# Fitting an antibody to ribosomal protein bL25

How can an antibody grip a surface where acidic and basic side chains crowd around a small hydrophobic patch? Covering the patch displaces water from nearby polar groups, which then need new partners. This is the problem posed by a site on large ribosomal subunit protein bL25 (rplY) from Marinomonas sp. All structures and binding effects here are computed, not measured.

Target sequence: MSLSINAVARTQEGKGASRRLRNEGLVPAVIYGGETAPVSISFKDNELLKAVGTPGFLTGLVEVTVEGKTEQVLVKALQRHPSTGAVMHMDLQRAQADKAITTRVPLSFINAAQSEGVSKQGGRLTVESKLAEVRCLPANLPEVLTVDVIKGQLDQIFHLSDVILPEGVELVSLLKGEDHDQPIARIGKSKR

Starting antibody Fv: VH: QVQLVQSGAEVKKPGASVKLSCKASGYTFTDYYINWVRQAPGKGLEWIARINPNSGGTYYNEKFKGRATLTADKSTSTAYMQLSSLRSEDTAVYFCARDTYYYDSSGWSEYFDYWGQGTTVTVSS VL: DIVMTQSPSSLSASVGDRVTITCKASQDISSYVAWYQQKPGKAPKALIYDASSLQSGVPDRFTGSGSGTDFTLTISSLQPEDFADYFCQQSYSTPYTFGGGTKVEIK

Predicted structure:
Amino acid sequence: MSLSINAVARTQEGKGASRRLRNEGLVPAVIYGGETAPVSISFKDNELLKAVGTPGFLTGLVEVTVEGKTEQVLVKALQRHPSTGAVMHMDLQRAQADKAITTRVPLSFINAAQSEGVSKQGGRLTVESKLAEVRCLPANLPEVLTVDVIKGQLDQIFHLSDVILPEGVELVSLLKGEDHDQPIARIGKSKR
Amino acid sequence: QVQLVQSGAEVKKPGASVKLSCKASGYTFTDYYINWVRQAPGKGLEWIARINPNSGGTYYNEKFKGRATLTADKSTSTAYMQLSSLRSEDTAVYFCARDTYYYDSSGWSEYFDYWGQGTTVTVSS
Amino acid sequence: DIVMTQSPSSLSASVGDRVTITCKASQDISSYVAWYQQKPGKAPKALIYDASSLQSGVPDRFTGSGSGTDFTLTISSLQPEDFADYFCQQSYSTPYTFGGGTKVEIK
Repeated sequence: MSLSINAVARTQEGKGASRRLRNEGLVPAVIYGGETAPVSISFKDNELLKAVGTPGFLTGLVEVTVEGKTEQVLVKALQRHPSTGAVMHMDLQRAQADKAITTRVPLSFINAAQSEGVSKQGGRLTVESKLAEVRCLPANLPEVLTVDVIKGQLDQIFHLSDVILPEGVELVSLLKGEDHDQPIARIGKSKR
Repeated sequence: QVQLVQSGAEVKKPGASVKLSCKASGYTFTDYYINWVRQAPGKGLEWIARINPNSGGTYYNEKFKGRATLTADKSTSTAYMQLSSLRSEDTAVYFCARDTYYYDSSGWSEYFDYWGQGTTVTVSS
Repeated sequence: DIVMTQSPSSLSASVGDRVTITCKASQDISSYVAWYQQKPGKAPKALIYDASSLQSGVPDRFTGSGSGTDFTLTISSLQPEDFADYFCQQSYSTPYTFGGGTKVEIK
């Protein structure tokens, strides 16, 4: 099941036009990237609010339909009103099937309770990173990446290199070398 | 204040080696990577390699792997680059640069915030 | 290797002009772009990091924008001290690579 949302093309742009759209219950957005010119669009506020609350919308591929034409995109930027949290603007990048994309994917740490570090050594898993940035073709984009900590010991630090990678998926930080293999979680002593 | 002070100009013949130094001050030397970048006359910038002064770990541009060797001396806060088998196309100004890298739950960032004054290396017969 | 294609290679402008320099990456590099200024005989100086963040001590007439493959450095009102070479740099993956540079000259 793919995530989808309808949008309306717009021809008016700029701060004044964006403010008027928001006053009418619309959220301005731009679709850019690929070999096609950027397209200014808007979403209905209530439909966008529901979509943003849906798991995978902000981190995965989304189908956006504009005047009957559907594009696959990634949410690349989202601006919120600082006091209300309302979405003010969105930037969407076109995903082309033959071009690698860069985006953030959720991390899932499994089997912590069964590890010796937690079950026998008085440790607790502390997650330091909830997302990892990946490079892959759109068809290979995972919904989640798994870190299996079953063999974790007390005081063990897990790094990006401990992430289980599906075929065709690379961690962007590691494209810079082993000294960018950052910690993402640790098993440390519980505090009383 | 952060400073990176590099060694003086060098004139070398093809086939020789050169060892350049970069002395850091005004910050904790082992907290930041040091990168080496060169610029041939009238040309753009070319990244050579970086070193983690804390661990001694290095990463090289493949173009220079086997010819460039980076080291660091924690006791003197000095990074070194040795370039061997010099050719005329190695004539350039060589810069060291401090790498501002961080990674946290909101993202990561990396760029070169402070640069040394540069060392001119001339390779001629 | 990621190619950073910078344009124009040179431009002539007057004090007070708005100047725009662009870099195009050969692949998606997210926002991992920095911009540097280099005056003759001097080392580069950082202006912008993470595509749009202003380095401390740099005047706010310098602005950076872009994400993915297309990046822009804008000088809103050119000052006499802004005549220099400008370079973009990607820090997405090694080897780190720079744009070919843009020489900004006084008209």

Numbering is sequential along each chain, and antibody residues are marked heavy or light.

Initially, light Y92 lies against target T102, R135, V172 and L175, while light T94 hydrogen-bonds to the backbone of target L175. Heavy R50 forms a salt bridge with target D179. This design is the first running best, and each mutant is built from, and compared with, the running best.

## Heavy Y101W

True or false: with heavy Y101W, predicted binding falls below the running best.

Prediction: False; it binds about as well, and the starting design stays.

The tyrosine touches target H180 and hydrogen-bonds to Q182, whereas tryptophan finds no lasting partner. New hydrogen bonds, from the heavy S105 backbone to target R104 and from heavy W108 to target Q182, may compensate.

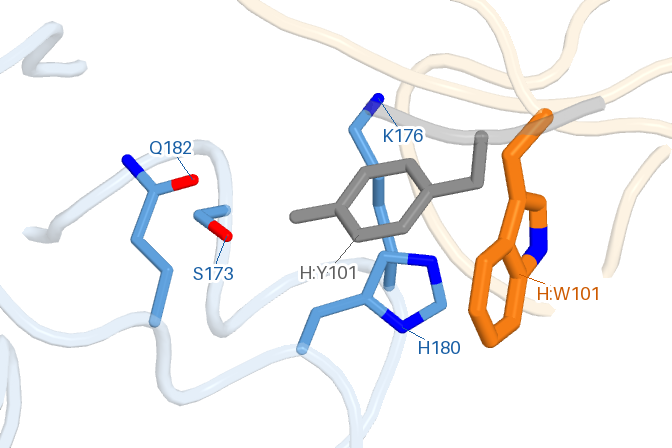
Heavy Y101W, with the old side chain gray, the new one orange, and target S173, K176, H180 and Q182 blue. Here and below, any dashes link polar atoms that lie close in one sampled model; only those that persist from model to model count as bonds in the text.

## Heavy Y101H + E110Y

Could heavy Y101H + E110Y weaken the interaction?

Prediction: Yes, it likely weakens it greatly.

Both original side chains contact target H180, the glutamate through a hydrogen bond. The mutant cannot be placed reliably on the target. Disruption around that histidine is plausible, but neither swap can be singled out.

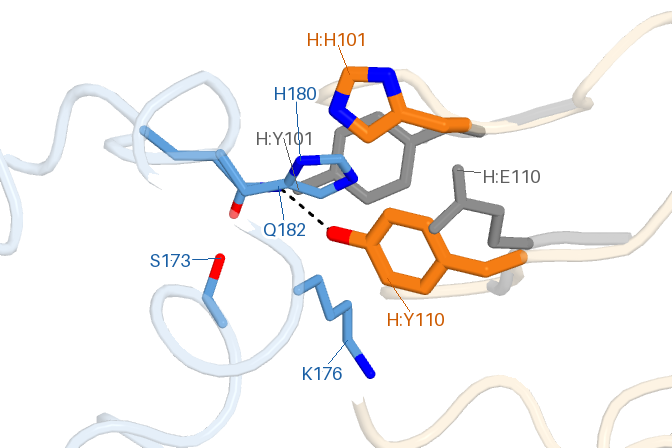
Heavy Y101H + E110Y with target S173, K176, H180 and Q182.

## Heavy G57K + W108Y

Does heavy G57K + W108Y favour binding or disfavour it?

Prediction: Disfavours it.

Lysine replaces a glycine with no steady contact but only grazes target E178. Tryptophan brushes target E133 and K176, while tyrosine settles against S173 and K176. These added contacts do not explain the setback.

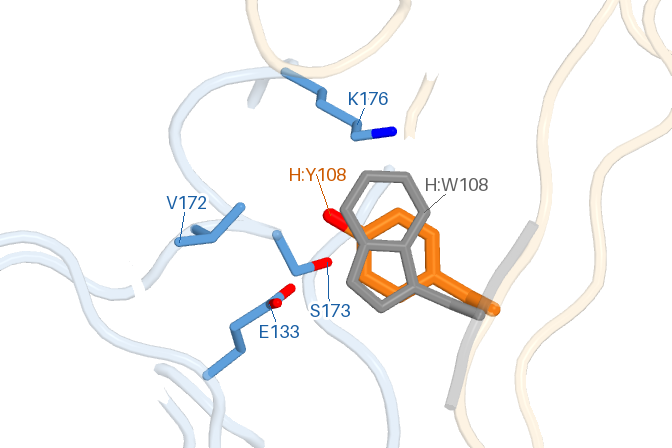
Heavy W108Y with target E133, V172, S173 and K176.

## Heavy W108Y

True or false: with heavy W108Y alone, the antibody should no longer bind as well as the running best.

Prediction: True, it binds less well.

Tyrosine makes fuller contact than tryptophan, including a hydrogen bond to target S173. However, light Q27 loses its hydrogen bond to target R135, and light T94 loses one to target L175. The local gain may cost more elsewhere.

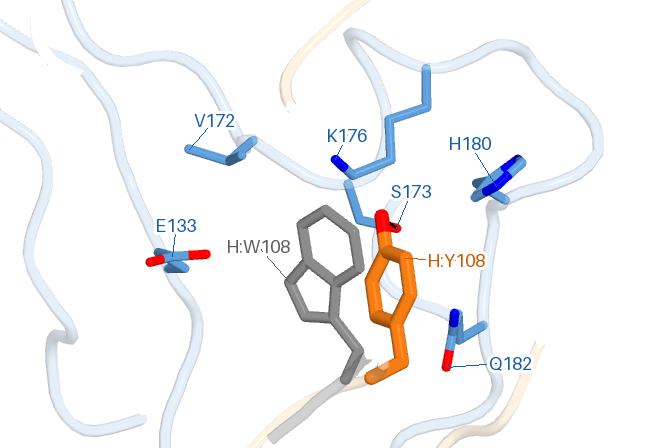
Heavy W108Y with target S173, K176, H180 and Q182.

## Heavy S105P + W108Y + light S93E

Could these swaps weaken the interaction?

Prediction: Unlikely; they should strengthen it slightly. This mutant becomes the running best.

Light E93 keeps the serine's contact with target L175 and adds a salt bridge to R135. Heavy Y108 rests on target S173 and Q182, and heavy position 105 stays peripheral. The charge pair may offset the tyrosine swap, though it is not tested alone.

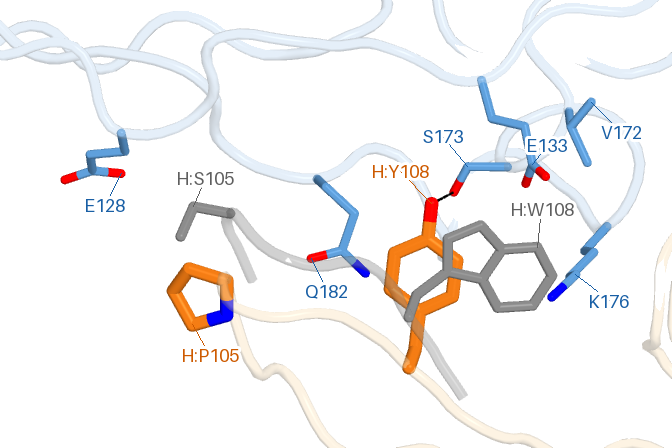
Heavy S105P + W108Y with target E128, S173, K176 and Q182.

## Heavy R50H + P105L

Does heavy R50H + P105L favour binding or disfavour it?

Prediction: Strongly disfavours it.

Heavy R50 pairs with target D179 and hydrogen-bonds to the K176 backbone, whereas heavy P105 merely brushes target S129. No trustworthy arrangement emerges for the mutant. Shorter, mostly neutral histidine probably cannot replace arginine, although leucine may contribute.

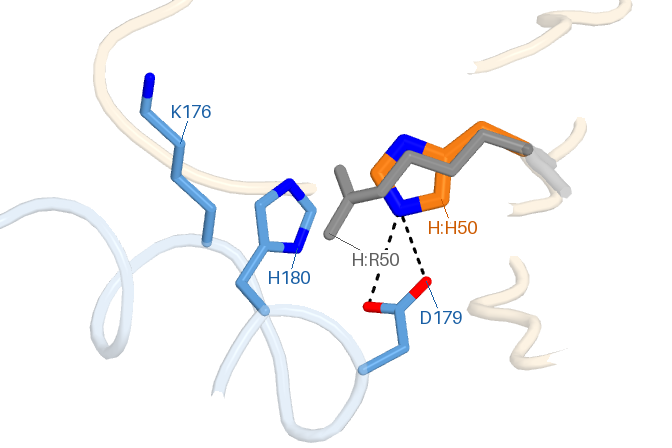
Heavy R50H with target K176, D179 and H180, the old antibody overlaid on the new pose.

## Heavy P105S + S109D + light D50A + E93N + T94L

True or false: with these swaps, predicted binding falls short of the running best.

Prediction: False; it binds slightly better and becomes the running best.

The restored heavy S105 hydrogen-bonds through its backbone to target Q182. Heavy Y33 and Y59 gain hydrogen bonds to target D179 and the E178 backbone, respectively. These gains may outweigh losing the light E93 salt bridge and the light T94 hydrogen bonds. Heavy position 109 and light position 50 make no steady contact before or after.

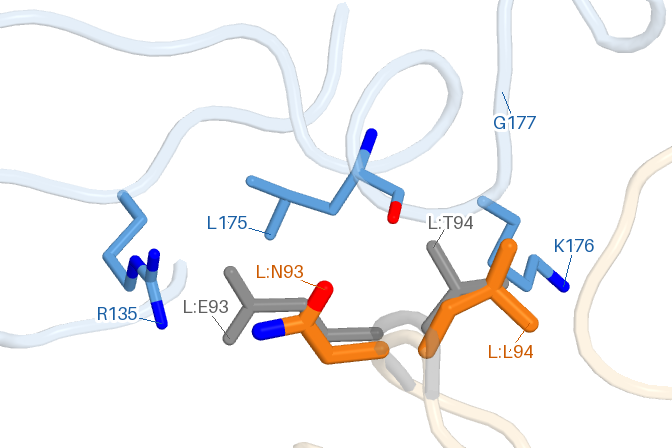
Light E93N + T94L with target R135, L175, K176 and G177.

## Light Y92W + N93S + L94T

Could this combination weaken the interaction?

Prediction: Yes, and probably severely.

Light Y92 hydrogen-bonds to target T102 and covers V172 and L175, while light N93 and L94 touch target L175 and K176. The mutant's placement is too uncertain to interpret. Bulkier tryptophan may fit poorly, but the other swaps cloud that inference.

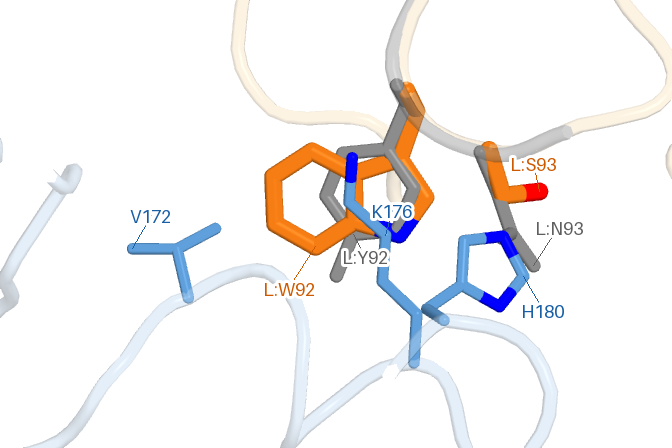
Light Y92W + N93S with target V172, K176 and H180, the old antibody overlaid on the new pose.

## Light Y92N

Does light Y92N favour binding or disfavour it?

Prediction: Disfavours it, by a wide margin.

Again there is no dependable model of the complex, but this time the swap is isolated. Asparagine can form hydrogen bonds, yet lacks the broad ring that covers target V172 and L175. Tyrosine seems to supply the size and chemistry this patch needs.

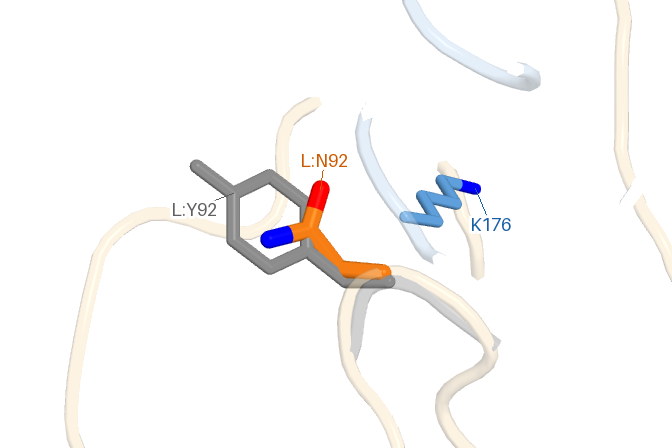
Light Y92N with target K176, the old antibody overlaid on the new pose.

## Light L94T

True or false: with light L94T, the antibody should no longer bind as well as the running best.

Prediction: True, it binds less well.

Threonine touches target K176, as leucine does, without recovering its earlier hydrogen bonds to L175. Meanwhile, heavy Y33 and Y59 lose their hydrogen bonds to target D179 and E178, which may explain the decline.

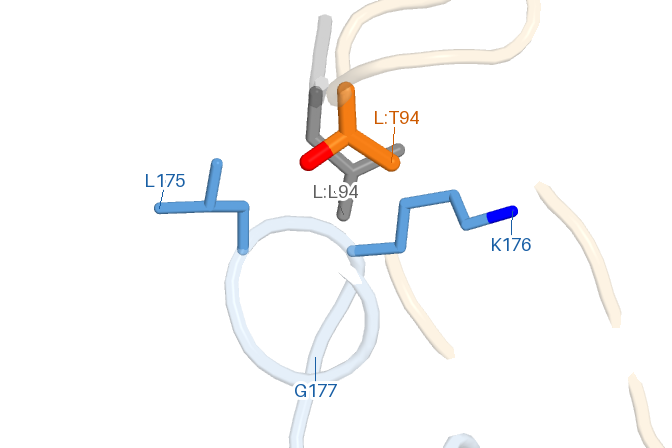
Light L94T with target L175, K176 and G177.

## Heavy Y102T + light N93E + L94T

Could these swaps loosen the hold on the target?

Prediction: Unlikely; they should strengthen it. This mutant becomes the running best.

Unlike neutral asparagine, light E93 forms a salt bridge with target R135. Light T94 now regains its hydrogen bonds to the target L175 backbone, suggesting that its value depends on its neighbours. Heavy position 102 has no steady contact either way, though an indirect contribution remains possible.

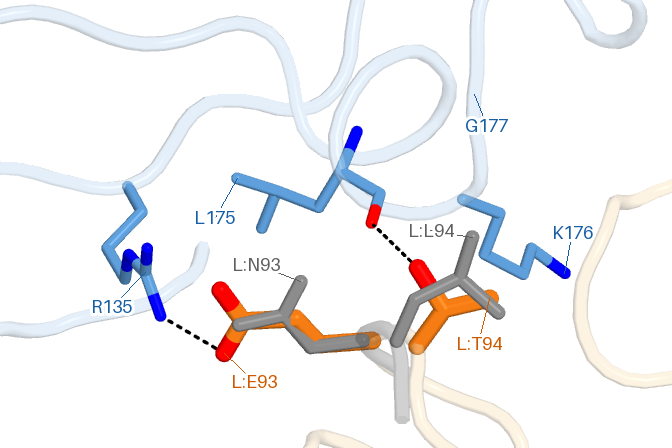
Light N93E + L94T with target R135, L175, K176 and G177.

## Heavy D31R + G57K + D109P

Does this combination favour binding or disfavour it?

Prediction: Slightly disfavours it.

Heavy K57 forms a salt bridge with target E178 that glycine cannot make. Heavy positions 31 and 109 remain without steady partners. The contacts do not explain the dip; perhaps proline constrains its loop unfavourably.

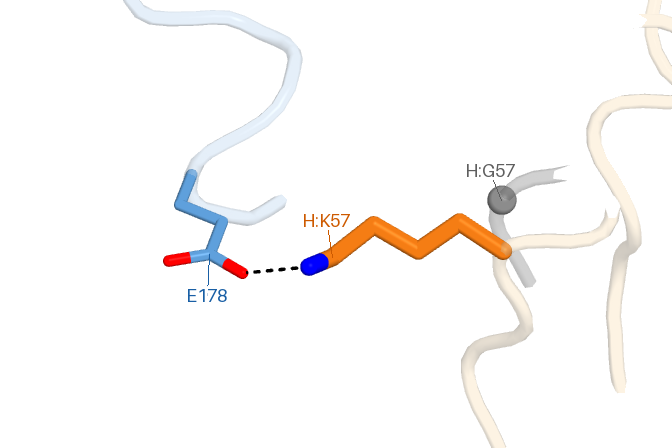
Heavy G57K with target E178.

## Heavy Y33R + Y101T

True or false: with heavy Y33R + Y101T, predicted binding drops below the running best.

Prediction: True, though only slightly.

Arginine keeps the tyrosine's contact with target D179, adding a salt bridge and a hydrogen bond to its backbone. Threonine, however, hardly reaches target H180, where heavy Y101 rests. Losing that ring contact may outweigh the new charge pair.

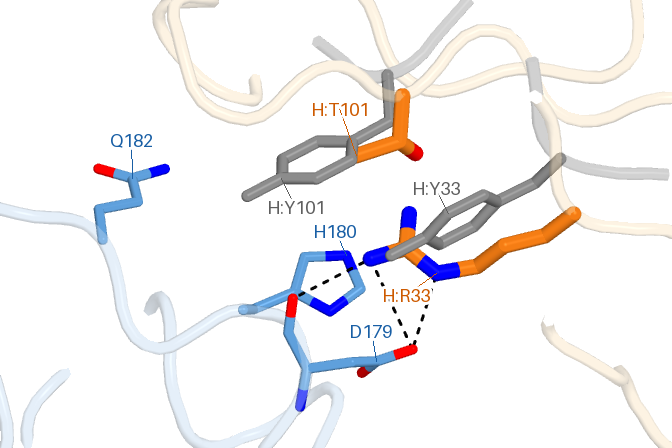
Heavy Y33R + Y101T with target D179, H180 and Q182.

## Heavy D31K + G57R + D109P

Could these swaps weaken the interaction?

Prediction: Yes, they likely weaken it a little.

Heavy R57 gains a salt bridge to target E178, while the other swapped positions still lack steady contacts. Target K176 loses its salt bridge with heavy E110 and its hydrogen bond with light S91, possibly an unfavourable trade.

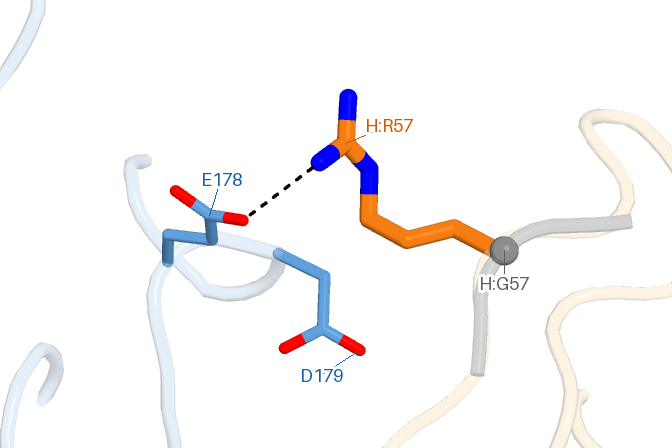
Heavy G57R with target E178 and D179.

## The resulting design

The overall best comes from heavy Y102T + light N93E + L94T. Relative to the start, it carries heavy Y102T + W108Y + S109D and light D50A + S93E. It is predicted to bind far better than the starting antibody, with moderate confidence in the modelled interface.

Final sequence: VH: QVQLVQSGAEVKKPGASVKLSCKASGYTFTDYYINWVRQAPGKGLEWIARINPNSGGTYYNEKFKGRATLTADKSTSTAYMQLSSLRSEDTAVYFCARDTYTYDSSGYDEYFDYWGQGTTVTVSS VL: DIVMTQSPSSLSASVGDRVTITCKASQDISSYVAWYQQKPGKAPKALIYAASSLQSGVPDRFTGSGSGTDFTLTISSLQPEDFADYFCQQSYETPYTFGGGTKVEIK

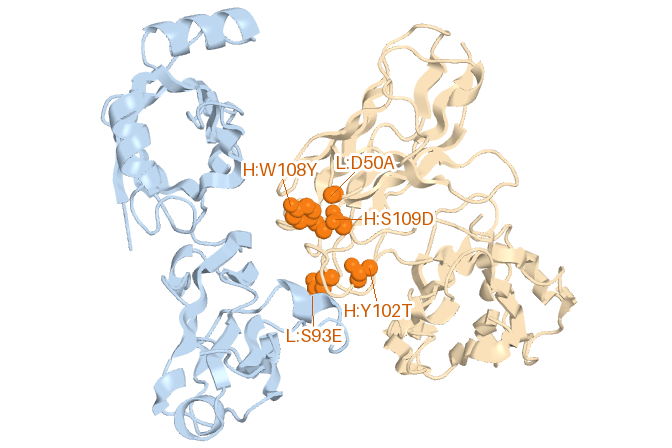
The final complex, with the target pale blue, the antibody pale orange and side chains that differ from the start as orange spheres.

## What this target wants

The predictions favour tyrosine at light 92, covering target V172 and L175 and hydrogen-bonding to T102. Beside it, they favour glutamate at light 93, facing target R135, combined with threonine at light 94, holding the target L175 backbone. Light D28 and Y32 add hydrogen bonds to target Q93 and E133, respectively.

On the heavy chain, the favoured design matches charges: heavy R50 with target D179, and heavy E110 with target K176. The rings of heavy Y33 and Y101 rest against target D179 and H180.

The predictions argue against replacing light Y92 and, less directly, heavy R50 or E110. Basic residues at heavy 57 bring no net gain in the combinations tried. Heavy W108Y and light L94T each lower predicted binding alone yet appear in improved combinations, so judge each swap in context and by what the whole interface gains and loses.